The binder covers a stretch of β-sheet and its neighbouring loops on Immunity protein 50 from Paenibacillaceae, a surface where aromatic rings lie among polar and charged side chains.

Target sequence: MCEMNPYLYGEIIPSTSIGEYRLGIKLNELLNGIDVEYTLKKSRSNTFTHVVDIEGMSFFFDFSTELLIQITVSSGYKGKYKGLIGIGSILIEYKDQISYQLDKEDNDCGLFLPNAPGMWIQTAKWGDDNAPIELISVNKIHKNW

Starting design, a 78-residue helical minibinder: NINLDMFASVEDALDYLQELFDEPPKVRYGIKLVKAIAKVPSYRDPLIERLEYIIKNSKDENVVNLSKKLVAEVKALL

Structure prediction before any mutation:
């Protein structure tokens, strides 16, 4: 069923991990665990040192600590948060099961789960819970940004 | 936490802002950068000019709408 790319089916766990990939690991630890083709780009940004891309997933390494601080899933990703929502889900259909609200810190561009911090959701029309989810990011909860 | 000291100029920071807004997973870092730049009064006019450029030229209507909101917020500081 999912045999071609099983990594696309990993559970989304806020502030912690997506599938087998855990926030807080080093670049070499990530690369040793990837069994598919990837691109590695050294960023000269003030936010990230490196970005690693595989189909459906991106991995962002913190500029100051050089640890994995954000994993983002996008088109093609099949895994879900609690088996309920993932890429393509429409949040308003789950309003009785999942508490979510607009992220005022991001000018209402995305949504977060107040009961499960460390996960950020962006829909096709930013801030619209009636548009399909296009991106889900998990992050460590840090005061440095 | 965005440290403006790492940029050689406000124009370098604005170039980075435009890069961040071109990649949806990074947009919220771009928002934080806007707010950091806007704290410096002399940078507000260049910031508004760059955001208006993004409004005119971005193909992503979400980025356009965000940038319009940010322009209004920065103009309120003038």
């Amino acid at each position: 069923m999912c045999e071609m790319n099983p990594y696309l089916y990993g559970e989304i766990i806020p502030s912690t991990s997506i599938g087998e990939y855990r926030l807080g690991i080093k670049l070499n630890e990530l690369l040793n665990g990837i069994d598919v083709e990837y691109t590695l780009k050294k960023s000269r940004s003030n936010t990230f040192t490196h970005v690693v891309d595989i189909e459906g997933m991106s991995f962002f390494f913190d500029f100051s600590t050089e640890l994995l601080i954000q994993i983002t899933v996008s088109s093609g990703y099949k895994g879900k948060y609690k088996g309920l929502i993932g890429i393509g889900s429409i949040l308003i259909e789950y309003k009785d099961q999942i508490s979510y609200q607009l992220d005022k810190e991001d000018n209402d561009c995305g949504l977060f789960l107040p009961n499960a911090p460390g996960m950020w959701i962006q829909t096709a029309k930013w801030g619209d819970d009636n548009a399909p989810i296009e991106l889900i990011s998990v992050n460590k909860i840090h005061k440095n940004w | 936490n965005i440290n403006l000291d790492m940029f050689a100029s406000v124009e370098d920071a604005l170039d980075y802002l435009q890069e961040l807004f071109d990649e949806p997973p990074k947009v919220r870092y771009g928002i934080k950068l806007v707010k950091a730049i806007a704290k410096v009064p002399s940078y507000r006019d260049p910031l508004i000019e760059r955001l208006e450029y993004i409004i005119k030229n971005s193909k992503d209507e979400n980025v356009v709408n965000l940038s319009k909101k940010l322009v209004a917020e920065v103009k309120a500081l003038l």

Nothing here was measured: structures and outcomes alike are computed predictions. Each step edits the incumbent, the best design so far, and its edits carry forward only if the result outperforms it.

## Step 1: F21L and A36E

What follows from F21L in helix 1 and A36E in helix 2? The pair is predicted to be beneficial and is kept. Neither position has a steady target contact before or after, so the effect is presumably indirect. Elsewhere, binder Arg28 gains a hydrogen bond to target Gln70, and binder Lys69 to the backbone of target Asn107.

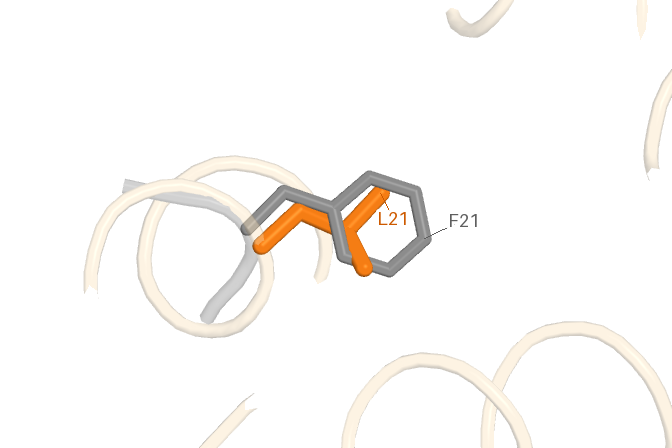
F21L has no target residue close enough to draw; close-ups show old side chains gray, new ones orange and target residues blue. Here and below, any dashes link polar atoms that lie close in one sampled model; the discussion ignores those that don't recur across predictions.

## Step 2: K26F and K69R

How do K26F in helix 2 and K69R in helix 4 fare? They underperform badly in silico. Binder Phe26 still meets target Phe48 and Phe60, and binder Arg69 still bonds to the backbone of target Asn107, so these contacts explain little. Binder Arg28 does lose its bond to target Gln70.

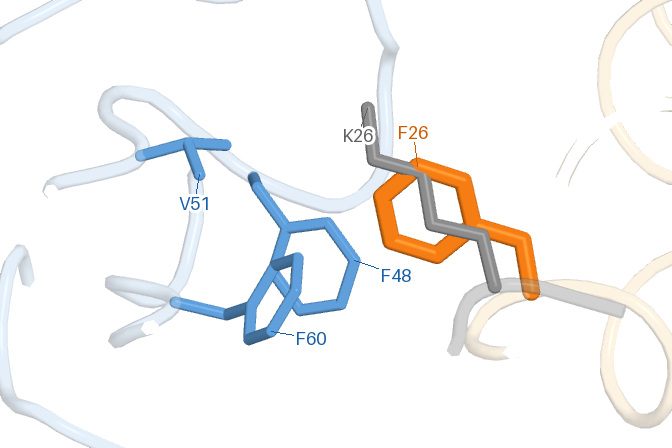
K26F beside target Phe48, Val51 and Phe60.

## Step 3: P24L and V27H

What if helix 2 takes P24L and V27H? The prediction is strongly deleterious. Binder Leu24 adds contact with target Trp126, and binder His27 hydrogen-bonds to target Gln122, but the backbone of binder Pro25 loses its bond to target Gln70. The larger side chains may unseat the helix.

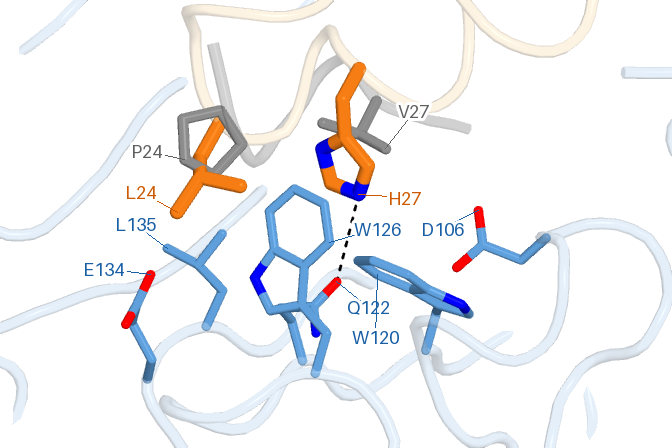
P24L and V27H with target Trp120, Gln122, Trp126 and Leu135.

## Step 4: P25K and K26F

What happens when K26F comes with P25K? This design outperforms the incumbent in silico and replaces it. Binder Pro25 lay against target Phe60, Thr72 and Leu135; lysine keeps Phe60 while forming a salt bridge with target Asp53 and a hydrogen bond to target Ser58. Binder Phe26 now rests on target Val51 and Phe60, a hydrophobic patch suited to a ring. Given step 2, its value may depend on the accompanying edit.

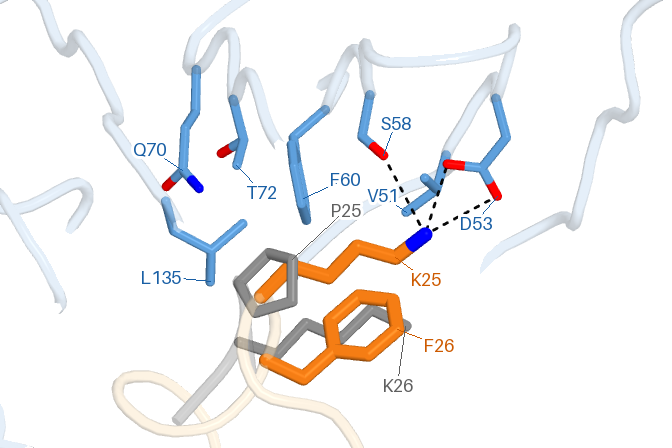
P25K and K26F with target Val51, Asp53, Ser58 and Phe60.

## Step 5: F26Q and E73K

Where do F26Q and the helix 4 charge reversal E73K lead? Together they are predicted to be deleterious. Binder Gln26 keeps target Phe60 but loses Val51, and binder Lys73 only grazes target Asn107, to which glutamate hydrogen-bonded. Either loss could be responsible.

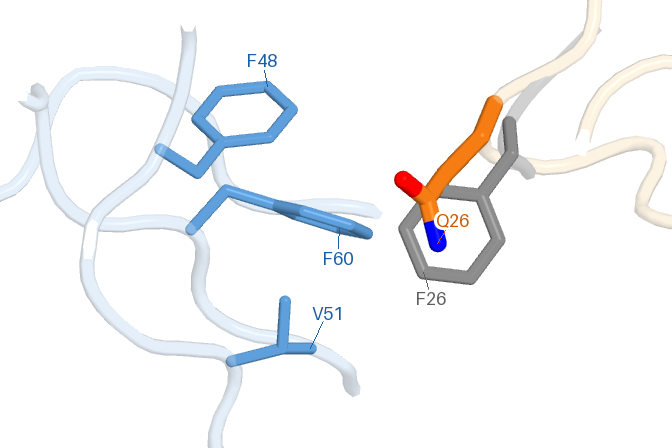
F26Q near target Phe48, Val51 and Phe60.

## Step 6: F26M and K32Q

How does helix 2 take F26M with K32Q? The variant underperforms in silico. Binder Met26 contacts target Phe48 in place of Val51, while binder Gln32 gives up target Phe48 and Trp145. Lysine's long carbon chain probably suits those rings better than a shorter amide.

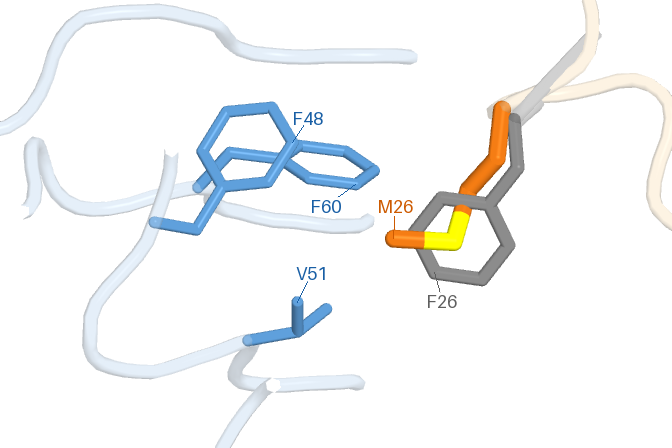
F26M alongside target Phe48, Val51 and Phe60.

## Step 7: E19V and N62Q

What comes of E19V in helix 1 and N62Q in helix 4? They are predicted to be highly deleterious. Binder Gln62 preserves the hydrogen bonds to the backbone of target Ala124 and Trp126. Binder Val19, however, cannot replace glutamate's salt bridge with target Arg44, making it the likelier cause.

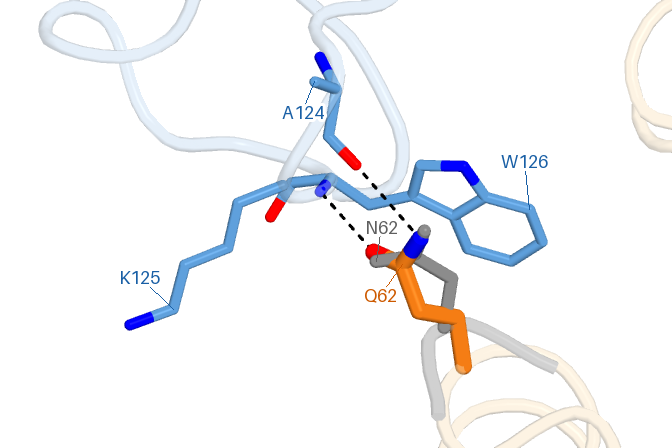
N62Q with target Ala124, Lys125 and Trp126.

## Step 8: Y16Q and P24W

What if Y16Q removes an aromatic side chain and P24W adds another? The result underperforms by a wide margin in silico. Binder Tyr16 lay against target Arg44, Thr47 and Phe48, whereas glutamine hardly reaches that loop, and the salt bridge from binder Glu19 also goes. Binder Trp24 spreads beyond target Trp126 to Gln122, Ala124 and Glu134, apparently without compensating.

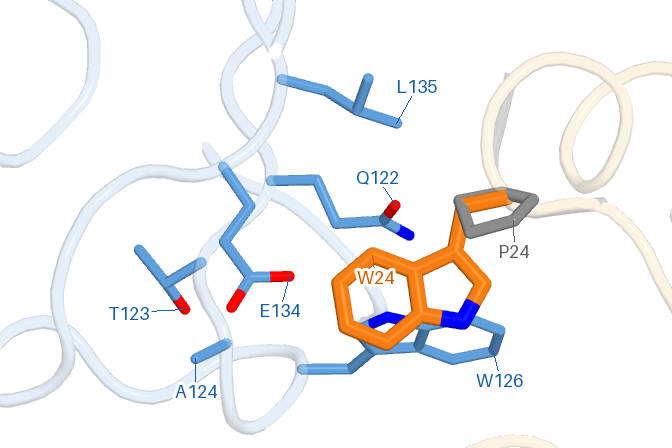
P24W among target Gln122, Ala124, Trp126 and Glu134.

## Step 9: L20T and L70A

What does shortening two leucines, L20T and L70A, do? It is predicted to be deleterious. Binder Leu20 covered target Phe48, which the smaller, polar threonine no longer does. Binder Leu70 only skimmed target Asn107, though trimming it could affect the binder's own fold.

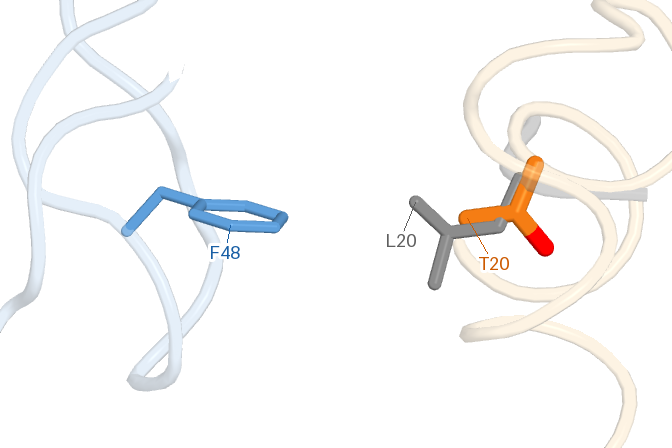
L20T next to target Phe48.

## Step 10: E19T and K69V

How do E19T and K69V compare with the incumbent? They underperform it in silico. Binder Thr19 loses the salt bridge to target Arg44. Binder Val69 still touches target Asn107, but its nonpolar side chain cannot donate the hydrogen bond that lysine did.

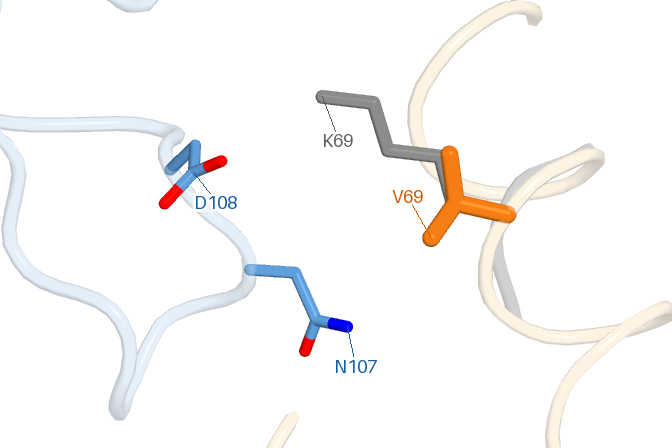
K69V with target Asn107 and Asp108.

## Step 11: M6A and K69S

What about M6A, in the binder's opening loop, with K69S? The pair is predicted to be beneficial and joins the incumbent. Binder Ala6 keeps target Ser45 and releases Asn46, while binder Phe7 gains target Thr47. Binder Ser69 hydrogen-bonds to target Asn107, replacing lysine's bond to that residue's backbone. Smaller side chains may let these regions settle, but neither edit can be credited alone.

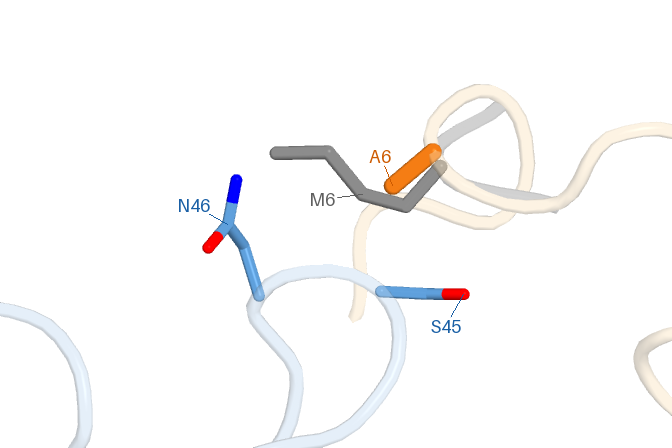
M6A beside target Ser45 and Asn46.

## Step 12: A6H and F26V

Which way do A6H and F26V move the design? It underperforms in silico. Binder His6 hydrogen-bonds to target Asn46, but binder Phe7 leaves target Ser45 and Thr47. Binder Val26, like methionine earlier, trades target Val51 for Phe48, suggesting that hydrophobicity alone is not enough here.

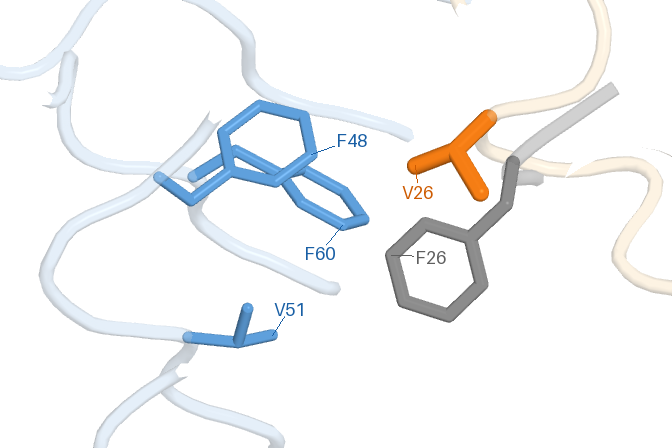
F26V with target Phe48, Val51 and Phe60.

## Step 13: F7Y and N62V

What is the effect of F7Y with N62V? The combination is predicted to be deleterious. Binder Tyr7 only brushes the loop where phenylalanine met target Ser45 and Thr47. Binder Val62 touches target Lys125 but has no amide to bond with the backbone of target Ala124 and Trp126.

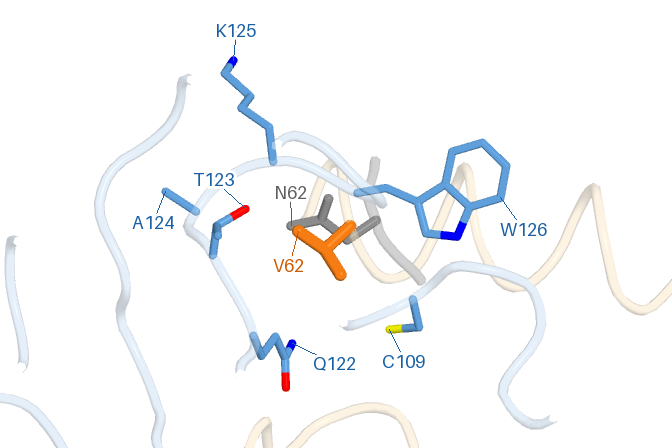
N62V near target Ala124, Lys125 and Trp126.

## Step 14: F7V and P24L

How does F7V fare alongside P24L? The design underperforms severely in silico. Binder Val7 has no lasting target contact. Binder Leu24 adds target Gln122, Glu134 and Leu135, yet binder Arg28 loses its hydrogen bond to target Asn139. Extra bulk at binder position 24 again accompanies a large drop, though always with a second edit.

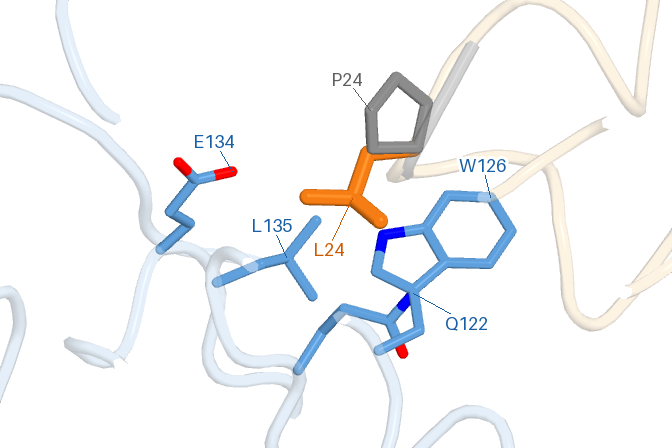
P24L among target Gln122, Trp126, Glu134 and Leu135.

## Step 15: F7P and Y29F

What do F7P and Y29F bring? A deleterious change is predicted. Binder Pro7 loses target Ser45 and Thr47. Binder Phe29 retains most of tyrosine's surroundings, but leaves target Phe48 and lacks the hydroxyl that bonded to target Gln70.

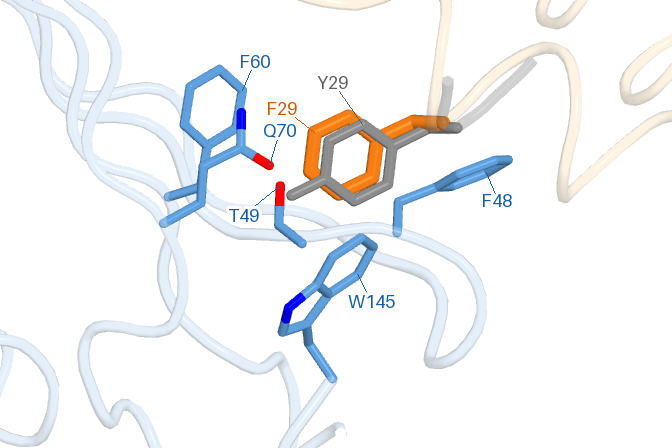
Y29F with target Phe48, Thr49, Phe60, Gln70 and Trp145.

## Step 16: E19Q and L66E

What if E19Q removes a negative charge and L66E adds one in helix 4? This is predicted to be strongly deleterious. Neutral binder Gln19 loses the salt bridge to target Arg44. Binder Glu66 hydrogen-bonds to target Asn107, but puts a charge against target Cys109 and Trp126, which probably prefer leucine.

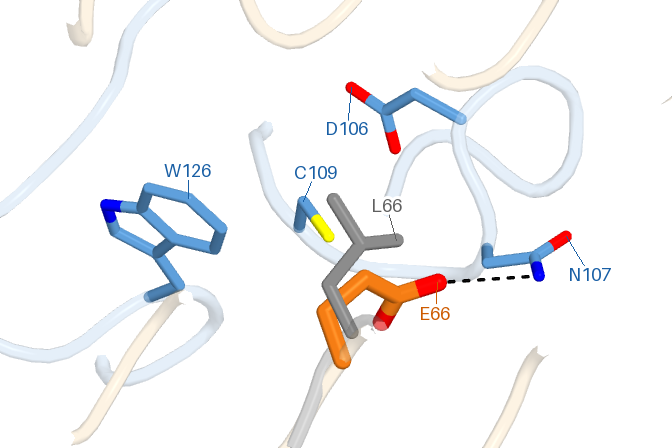
L66E beside target Asn107, Cys109 and Trp126.

## Step 17: K25P and S69K

What happens when K25P and S69K restore two starting residues? The variant greatly underperforms in silico. Binder Pro25 regains its backbone bond to target Gln70 but forfeits target Asp53 and Ser58. Binder Lys69 now scarcely reaches target Asn107. The lost polar side-chain contacts plausibly outweigh the gain.

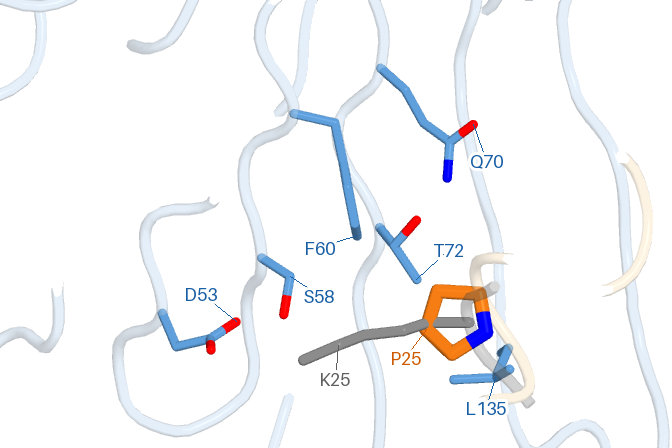
K25P with target Asp53, Ser58, Phe60 and Gln70.

## Step 18: K25P and F26L

And if K25P is paired with F26L? That is predicted to be deleterious, though less so than step 17. Binder Pro25 again lacks the salt bridge to target Asp53, and binder Leu26 meets target Phe48 rather than Val51. Retaining binder Ser69 may soften the loss, but position 26 differs too.

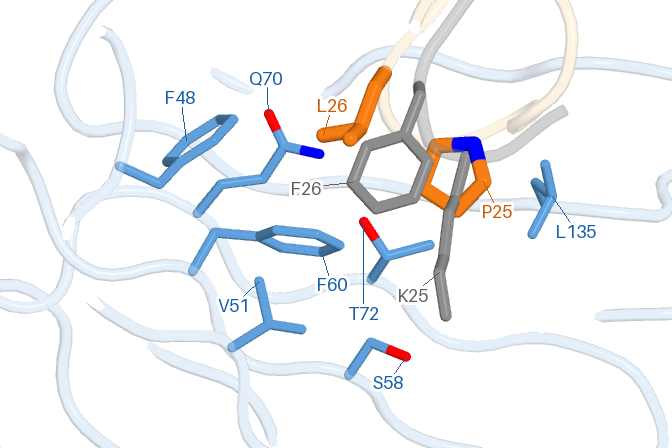
K25P and F26L near target Phe48, Val51, Ser58 and Phe60.

## Step 19: R28F and L70Q

How do R28F and L70Q turn out? They underperform sharply in silico. Binder Arg28 lay along target Asp106, Trp120 and Trp145 and hydrogen-bonded to target Asn139; phenylalanine keeps only Asp106. Binder position 70 remains marginal to the interface, so losing arginine's reach and polar tip is the likelier cause.

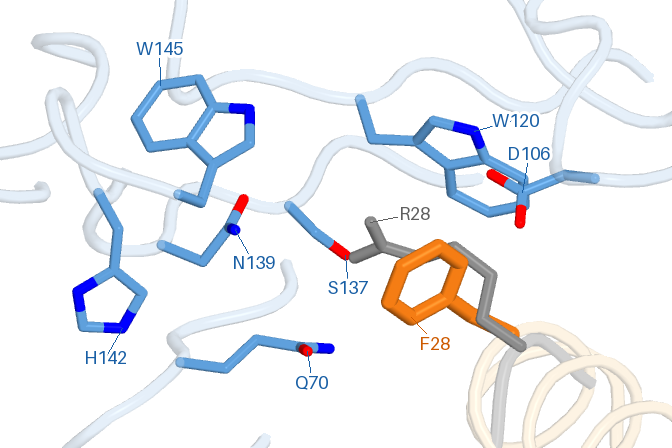
R28F among target Asp106, Trp120, Asn139 and Trp145.

## What the predictions favor

The best design is that of step 11, which far outperforms the start in silico and carries M6A, F21L, P25K, K26F, A36E and K69S.

Its sequence: NINLDAFASVEDALDYLQELLDEPKFVRYGIKLVKEIAKVPSYRDPLIERLEYIIKNSKDENVVNLSKSLVAEVKALL

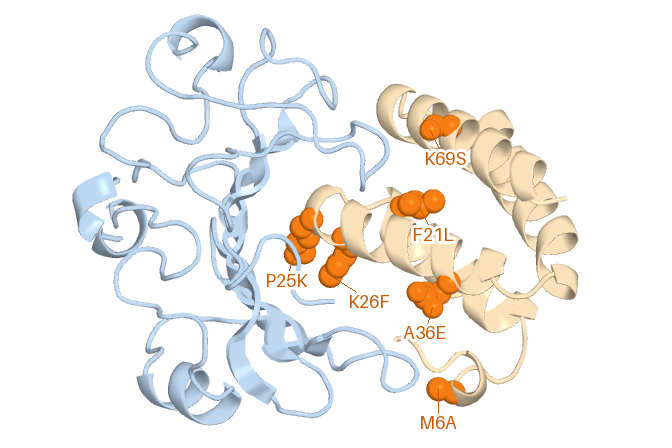
The final complex, with the target pale blue, the binder pale orange and side chains that differ from the start as orange spheres.

Because the edits came in pairs, individual preferences are inferences. Binder helix 2 carries the centre of the interface. There the predictions favor a positive Lys25 for target Asp53, an aromatic Phe26 for target Val51 and Phe60, and Tyr29 with its hydroxyl toward target Gln70. They also favor long basic side chains against the target's rings, supplied by binder Arg28 and Lys32.

On one flank, the target loop from Arg44 to Phe48 is best matched by the binder's aromatic Phe7 and Tyr16, acidic Glu19 and hydrophobic Leu20, with a small residue at position 6. On the other, binder position 62 offers an amide to the target backbone, binder Leu66 covers target Trp126, and binder Ser69 and Glu73 hydrogen-bond to target Asn107.

In the binder, the predictions argue against enlarging Pro24, neutralizing Glu19, replacing Phe7 or Arg28, and charging position 66. They tend to favor keeping well-matched polar and aromatic partners over adding bulk that merely touches more of the target.